Minibinder design against a Planctomycetaceae lipoyl domain

The target is a lipoyl domain-containing protein from a Planctomycetaceae bacterium, and the sequence used may be just one domain of it. The binding site spans strands and loops, with a largely nonpolar patch beside several charged residues.

Target sequence: MLIPLIVPEVGVSAGQLRLSTWLVSLGEEVVIGDRIAEVLVPGMTFDIASPVSGRLVKQEKQPDAILATGERLGWIEPMQEIGSQESREQAQ

Starting binder sequence: SPEEEKEELTYLARQWAVEFYEALREGRGRGRRRRRPAAEPLSPELALRIALQQYEAMLEAIA

Structure prediction before any mutation:
Amino acid sequence: MLIPLIVPEVGVSAGQLRLSTWLVSLGEEVVIGDRIAEVLVPGMTFDIASPVSGRLVKQEKQPDAILATGERLGWIEPMQEIGSQESREQAQ
Amino acid sequence: SPEEEKEELTYLARQWAVEFYEALREGRGRGRRRRRPAAEPLSPELALRIALQQYEAMLEAIA
């Protein structure tokens, strides 16, 4: 299962959200909590954190792209075996 | 079975959301190391908001 990376609603002022930059490269391994993307809001920024340990396998947006809250920025393949096809196949 | 797999993924999604909440509260992980040295801990309220939204997104991806 791939894990969606989303733009959370964090209570900042309304305004246009934009992707500033990716802090990690496509294919890079990440640990839960790693900051992986920077989002611009008017007057400030906030960082998107990886929700799981794994590998960033897809980037859906490029820098300067317009974002909406709840939107998926990319996908992470979890490193924990429980969610992998290999682990499930071995259990059978 | 597809139904057993969905139940397992839902259980995992819950476990990941709890761990994510804890990671955000504790400031676990790399911050913008190239620009700043460490991830900044989030307040319990903000960490909970973010983790719950992530949980919901994971459930949608499972469905």

The 63-residue binder has two helices joined by an arginine-rich loop. Its first helix meets target Ile3, Ile32 and Ala49 to Val52, its second follows target Met1 to Val10, and its loop reaches target Asp34, Arg35 and nearby acids. All structures and effects here are computed, not measured by experiment. Each variant is built on and compared with the current lead, initially the starting binder.

The first variant is Leu24Tyr/Arg32Asn/Leu46Phe. Binder Leu24 grazes target Arg35 and Ala49, Arg32 forms salt bridges with target Glu38 and Asp47, and Leu46 rests on target Val10. The predicted effect on affinity is strongly detrimental. The variant cannot be placed reliably on the target, so no contacts are available to explain the loss.

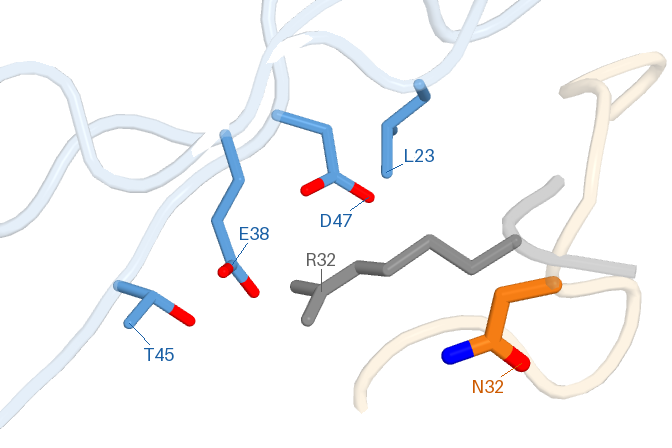
Arg32Asn near target Leu23, Glu38, Thr45 and Asp47, with the variant laid onto the earlier pose (old side chain gray, new orange, target blue). The close-ups each come from a single predicted structure, whose polar contacts are dashed; the description keeps to bonds found in a majority of the models.

Arg34Glu/Arg35Met/Ala57Gly changes binder Arg34, which has no steady contact, Arg35, which pairs with target Glu38, and Ala57, which sits against target Ile6. Due to these edits, the modelled interaction is severely undermined. Met35 loses the salt bridge, Gly57 only brushes Ile6, and binder Ile50 leaves target Val10. Glycine removes a packing methyl group and tends to destabilize helices, which may contribute.

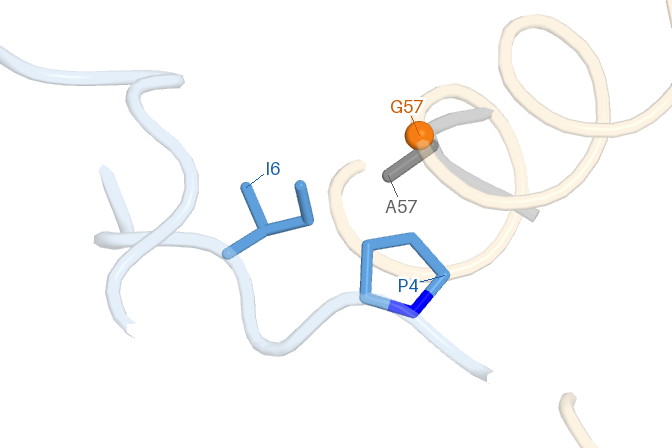
Ala57Gly beside target Pro4 and Ile6.

Glu8Asp/Arg32Met/Ala39Val alters binder Glu8, paired with target Arg88, the salt-bridging Arg32, and Ala39, which skims target Arg35. The binder is expected to bind about as well as before. Asp8 loses its partner, Met32 keeps only target Leu23, and Val39 settles against target Arg35. Binder Arg30 also lets go of target Glu28. These salt bridges seem dispensable, perhaps because water competes well for exposed charges.

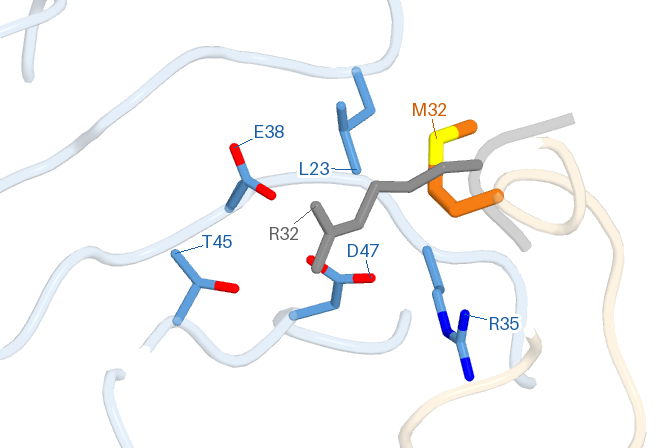
Arg32Met with target Leu23, Arg35, Glu38, Thr45 and Asp47.

In Ala23Ser/Leu46Phe, the outgoing binder alanine lightly touches target Ile32 and Gly33, and the leucine lies on target Val10. With both edits present, the binder's hold is predicted to loosen. The new phenylalanine reaches target Val10 and Phe46, but the pose shifts and binder Arg30 loses its backbone hydrogen bond to target Asp34. The added aromatic contact apparently does not repay that disturbance.

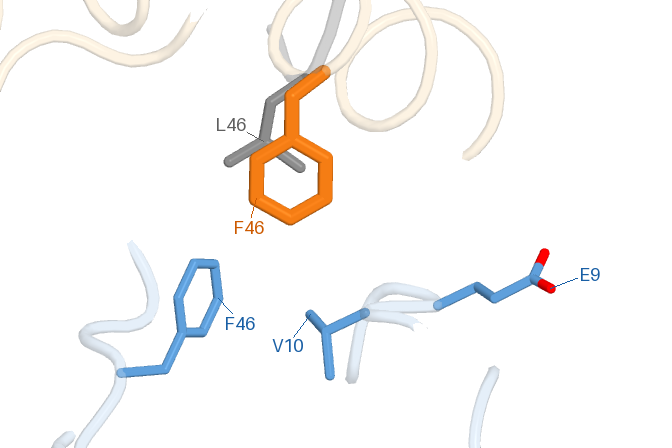
Binder Leu46Phe near target Glu9, Val10 and Phe46.

Val18Ala/Glu19Gln/Ala57Tyr replaces binder Val18, which has no steady contact, Glu19, at the edge of target Ile32, and Ala57, on target Ile6. Under these edits, computed binding is much worse. Ala18 and Gln19 add little contact, while Tyr57 keeps Ile6 and extends to target Gly70. A large ring may be awkward where the helix runs close to the target, though the contacts show no clear cause.

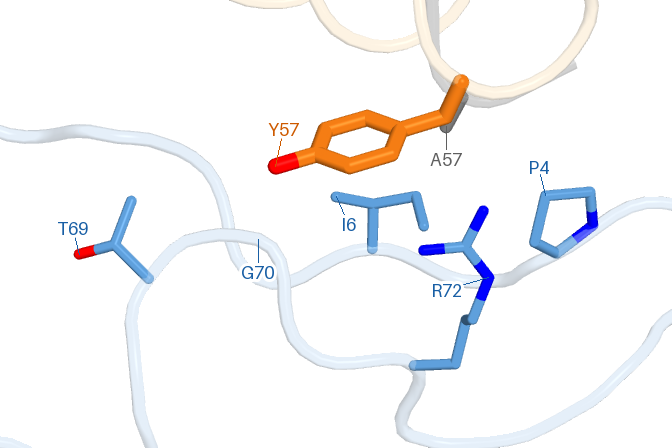
Ala57Tyr among target Pro4, Ile6, Thr69, Gly70 and Arg72.

Ala23Arg/Glu40Ile/Met58Ser edits binder Ala23, near target Ile32, Glu40, whose backbone hydrogen-bonds to target Arg35, and Met58, which covers target Ile3. Affinity is estimated to be far lower than the current lead's. The pose moves, Ile40 loses the hydrogen bond, and binder Arg30 loses contacts with target Glu28 and Asp34. Ser58 still meets Ile3, but its small polar side chain probably shields it poorly.

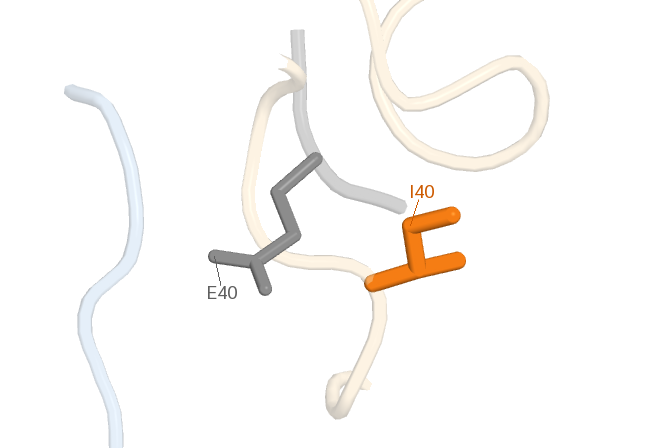
Glu40Ile, with the old binder laid onto the new pose and no target residue close enough to draw.

Glu5Asp/Leu12Met/Arg34Lys makes conservative changes at binder positions of which only Leu12 has a steady contact, with target Ile82. No appreciable effect on affinity is expected. Met12 gives up Ile82 and merely brushes target Glu81, suggesting that leucine's contact contributes little.

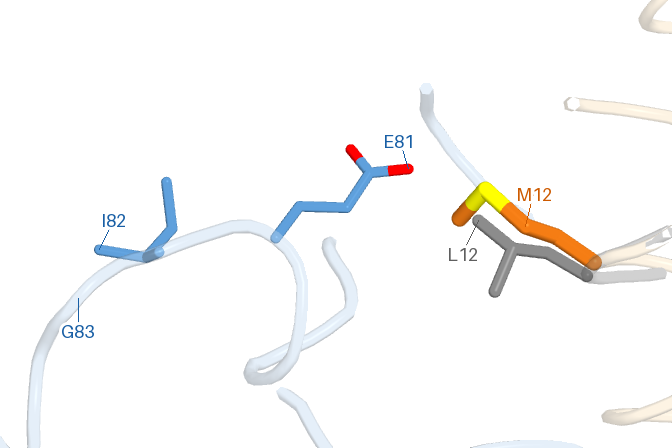
Leu12Met near target Glu81, Ile82 and Gly83.

Leu12Gln/Glu40Pro again replaces the binder leucine on target Ile82, along with the glutamate whose backbone bonds to target Arg35. The predicted interaction is reinforced, and this variant becomes the current lead. Neither new residue has a steady contact, and several loop contacts disappear, so the contacts do not explain the gain. Proline may stiffen the loop, and glutamine may suit a position open to water.

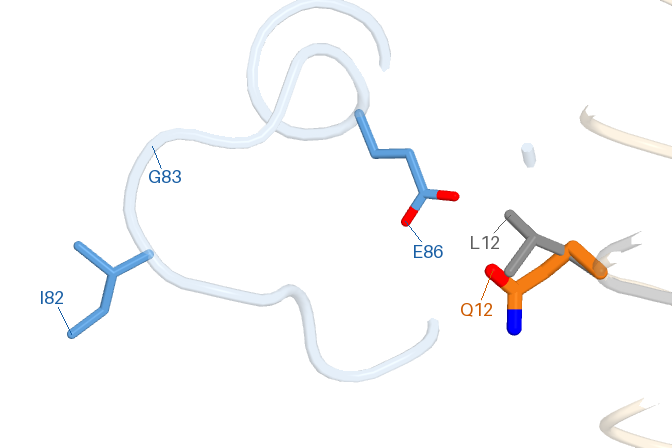
Leu12Gln near target Ile82, Gly83 and Glu86.

Next comes Trp16Arg/Arg32Ala/Pro37Arg. Binder Trp16 lies against target Ile3, Val52 and Pro78, Arg32 now pairs with target Glu28, and the Pro37 backbone bonds to target Arg35. These edits are predicted to make the binder bind better, and all are carried into the current lead. Arg16 keeps tryptophan's partners and adds target Ile82, Ala32 touches target Leu23, and Arg37 has no steady contact. Binder Met58 also gains target Pro4. Arginine's aliphatic stem can plausibly cover a nonpolar patch while its charge stays solvated, though no edit can be credited alone.

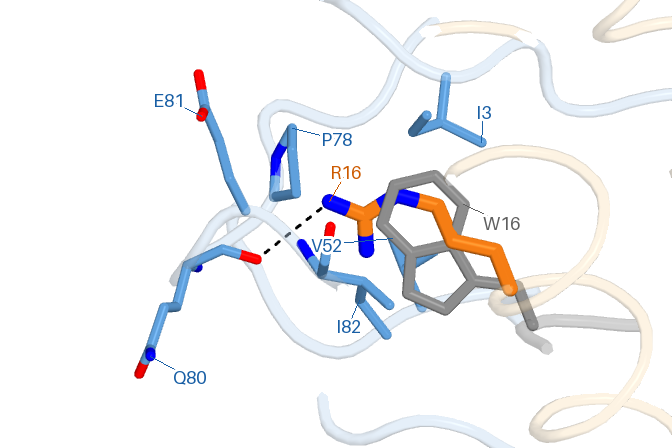
Trp16Arg with target Ile3, Val52, Pro78, Gln80, Glu81 and Ile82.

Glu8Arg/Arg14Leu reverses the charge of binder Glu8, which meets target Gln85 and Arg88, and replaces Arg14, which has no steady partner. The binder's grip is expected to hold about level. Neither new residue engages the target steadily, and binder Tyr11 leaves target Arg88, so the target's C-terminal stretch seems to offer little.

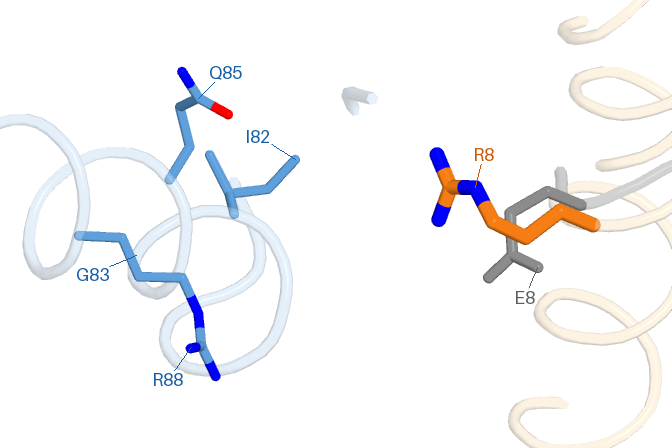
Glu8Arg near target Ile82, Gly83, Gln85 and Arg88.

Leu9Gln/Gln12Tyr changes binder Leu9, which leans on target Met1, and Gln12, which now grazes target Ile82. Modelled binding is worse. Gln9 loses Met1, Tyr12 only skims target Ile3 and Pro78, and binder Arg16 comes off Pro78. The tyrosine may crowd Arg16 without supplying useful packing of its own.

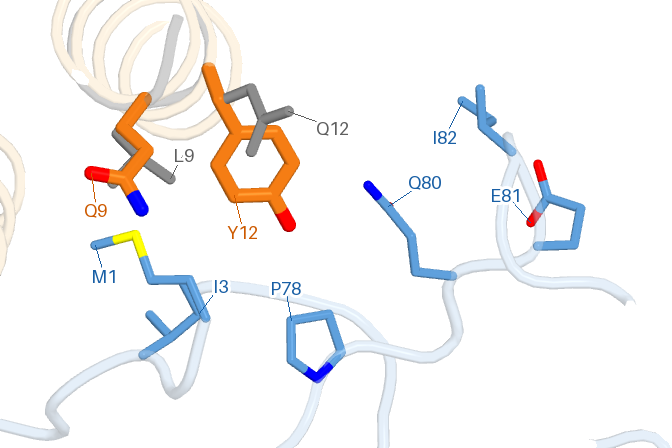
Gln12Tyr and Leu9Gln near target Met1, Ile3, Pro78 and Ile82.

In Glu19Arg/Gly29Pro/Leu46His, binder Glu19 and Gly29 start at the fringe of target Ile32, and Leu46 on target Val10. Estimated affinity falls below the current lead's. Pro29 gains contact with Ile32, but His46 loses Val10, the pose shifts, and binder Arg30 drops its backbone bond to target Asp34. Histidine is probably a poor partner for valine, and proline may forbid a turn that glycine allows.

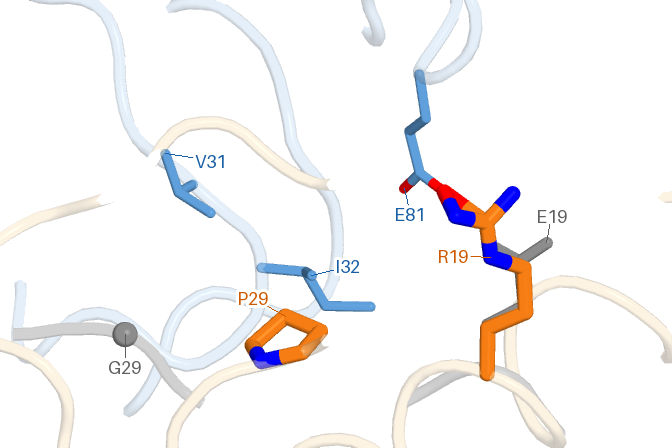
Gly29Pro and Glu19Arg near target Val31, Ile32 and Glu81, with the old binder laid onto the new pose.

Glu8Arg/Leu9Glu/Arg34Ser replaces binder Glu8, paired with target Arg88, Leu9, on target Met1, and Arg34, which has no steady contact. The predicted effect on affinity is beneficial, making this the current lead. Glu9 keeps Met1, Arg8 and Ser34 have no steady partners, and binder Glu19 settles onto target Ile32. Since Glu8Arg also appeared in a neutral variant, the other edits may matter more, but the contacts give no clear explanation.

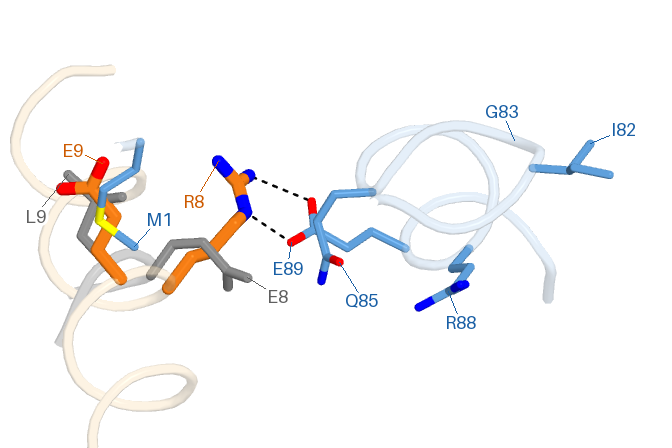
Glu8Arg and Leu9Glu near target Met1, Gln85, Arg88 and Glu89.

Pro40Ala/Leu42Pro/Met58Phe edits binder Pro40, whose backbone now bonds to target Arg35, Leu42, which brushes that arginine, and Met58, over target Ile3 and Pro4. The computed interaction is badly undermined. The pose shifts, with Ala40 bonding to the target Thr45 backbone, Pro42 meeting target Phe46, and Phe58 touching target Ile3, Pro51 and Val52. Binder Arg16 loses Val52 and Pro78. A rigid ring at 58 or a reshaped loop could be displacing the first helix.

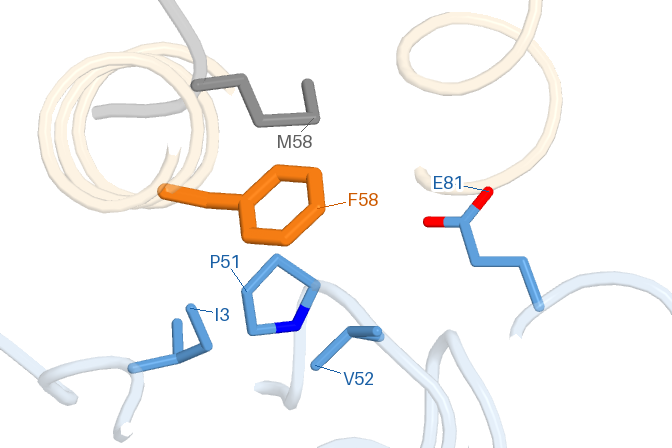
Met58Phe near target Ile3, Pro51, Val52 and Glu81, with the old binder laid onto the new pose.

Ala23Leu/Ala39Gln/Ile50Trp enlarges binder Ala23, now against target Ile32, Ala39, against target Arg35, and Ile50, on target Pro8 and Val10. The binder is expected to bind much worse. Trp50 trades Val10 for target Phe46 and Ile48, and Gln39 reaches target Asp47. In the shifted pose, binder Phe20 loses target Ile32 and Arg30 loses its backbone bond to target Asp34. The extra bulk likely pries established contacts apart.

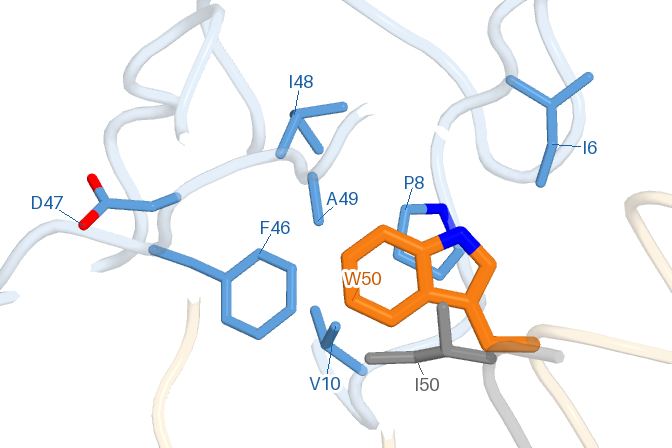
Ile50Trp among target Ile6, Pro8, Val10, Phe46 and Ile48.

Arg30Tyr/Pro40Tyr replaces binder Arg30, which has salt bridges to target Glu28 and Asp34 and backbone bonds to target Asp34 and Arg35, and Pro40, also bonded to that arginine. With these edits, the modelled hold loosens sharply. Tyr30 only grazes Asp34, Tyr40 has no steady contact, and the pose moves. Tyrosine lacks the charge that probably secures the loop against these acids.

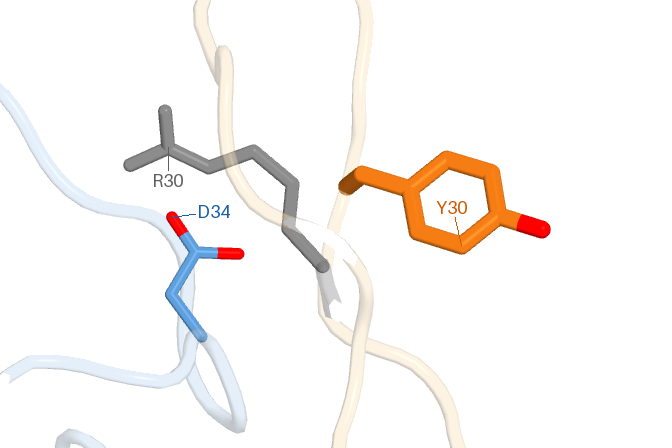
Arg30Tyr beside target Asp34, with the old binder laid onto the new pose.

Ala57Ile/Glu60Arg changes binder Ala57, on target Ile6, and Glu60, which lightly touches target Arg72. Predicted binding is worse. Ile57 adds target Pro4, but binder Ala61 loses target Trp75 and Arg60 has no steady contact. Branched isoleucine may hold the helix away, and Arg60 may be repelled by Arg72.

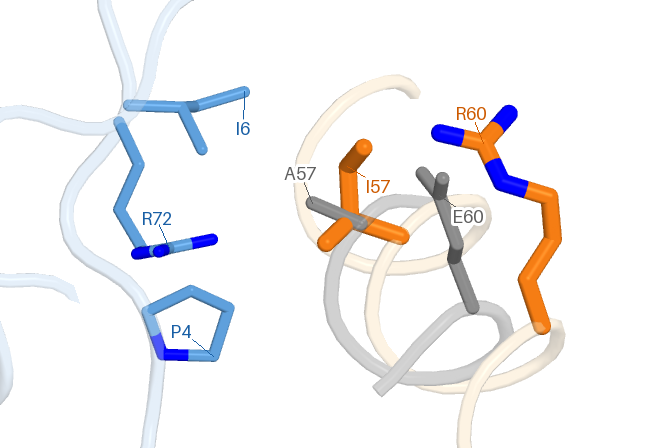
Ala57Ile and Glu60Arg near target Pro4, Ile6 and Arg72.

Arg30Tyr/Ala32Val/Pro40Gln removes binder Arg30 from target Glu28, Asp34 and Arg35, and changes Ala32 and Pro40, both now touching target Arg35. Estimated affinity is far below the current lead's. The pose shifts, Tyr30 just brushes target Asp34 and Ala49, and Val32 and Gln40 lose their contacts. The loop seems to need Arg30, Pro40 or both, since both tyrosine variants at position 30 also replace the proline.

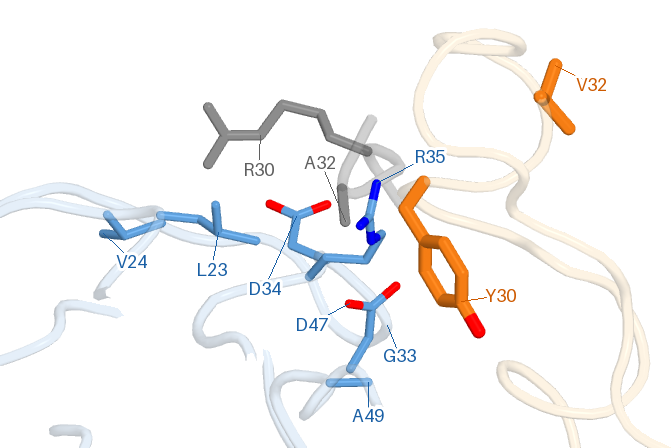
Arg30Tyr and Ala32Val near target Leu23, Asp34, Arg35, Asp47 and Ala49.

The best design overall carries Glu8Arg/Leu9Glu/Leu12Gln/Trp16Arg/Arg32Ala/Arg34Ser/Pro37Arg/Glu40Pro. It is predicted to bind far better than the starting binder, with a confidently modelled interface.

Final binder sequence: SPEEEKERETYQARQRAVEFYEALREGRGRGARSRRRAAPPLSPELALRIALQQYEAMLEAIA

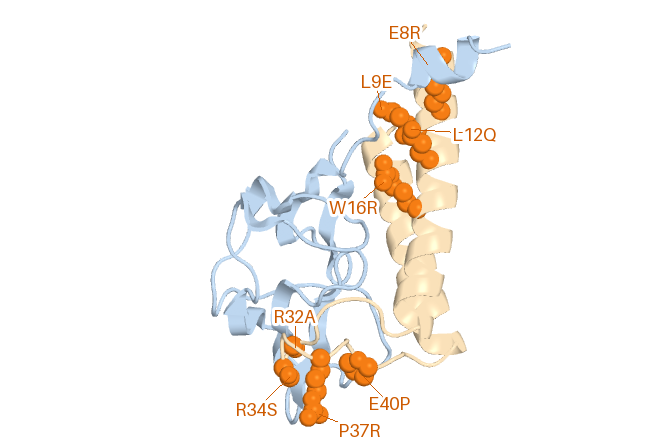
The final complex, with the target pale blue, the binder pale orange and side chains that differ from the start as orange spheres.

Against this target, the predictions favor a close, mostly nonpolar fit along the binder's second helix: Leu46 and Ile50 at target Val10 and Pro8, a small Ala57 at target Ile6, and a flexible Met58 over target Ile3 and Pro4. Binder Gln53 and Gln54 hydrogen-bond to the backbone of target Glu9 and Pro4, though neither was varied. On the first helix, the favored design keeps the untested Phe20 against target Ile32 and Ala49 to Pro51, a small Ala23 beside it, and a long Arg16 across target Val52 and Pro78, with polar residues at binder positions 9 and 12. In the loop, the predictions favor Arg30 at target Asp34 and Pro40 by target Arg35, while salt bridges from binder positions 8 and 32 appear expendable.

They disfavor added bulk at binder positions 23, 46, 50, 57 and 58, glycine at 57, and small or polar replacements at 46 and 58. Because edits always came in groups, these preferences are inferences. Every variant that shifted the pose is predicted to bind worse, even when it made new contacts, so the predictions favor preserving how the helices and loop already sit.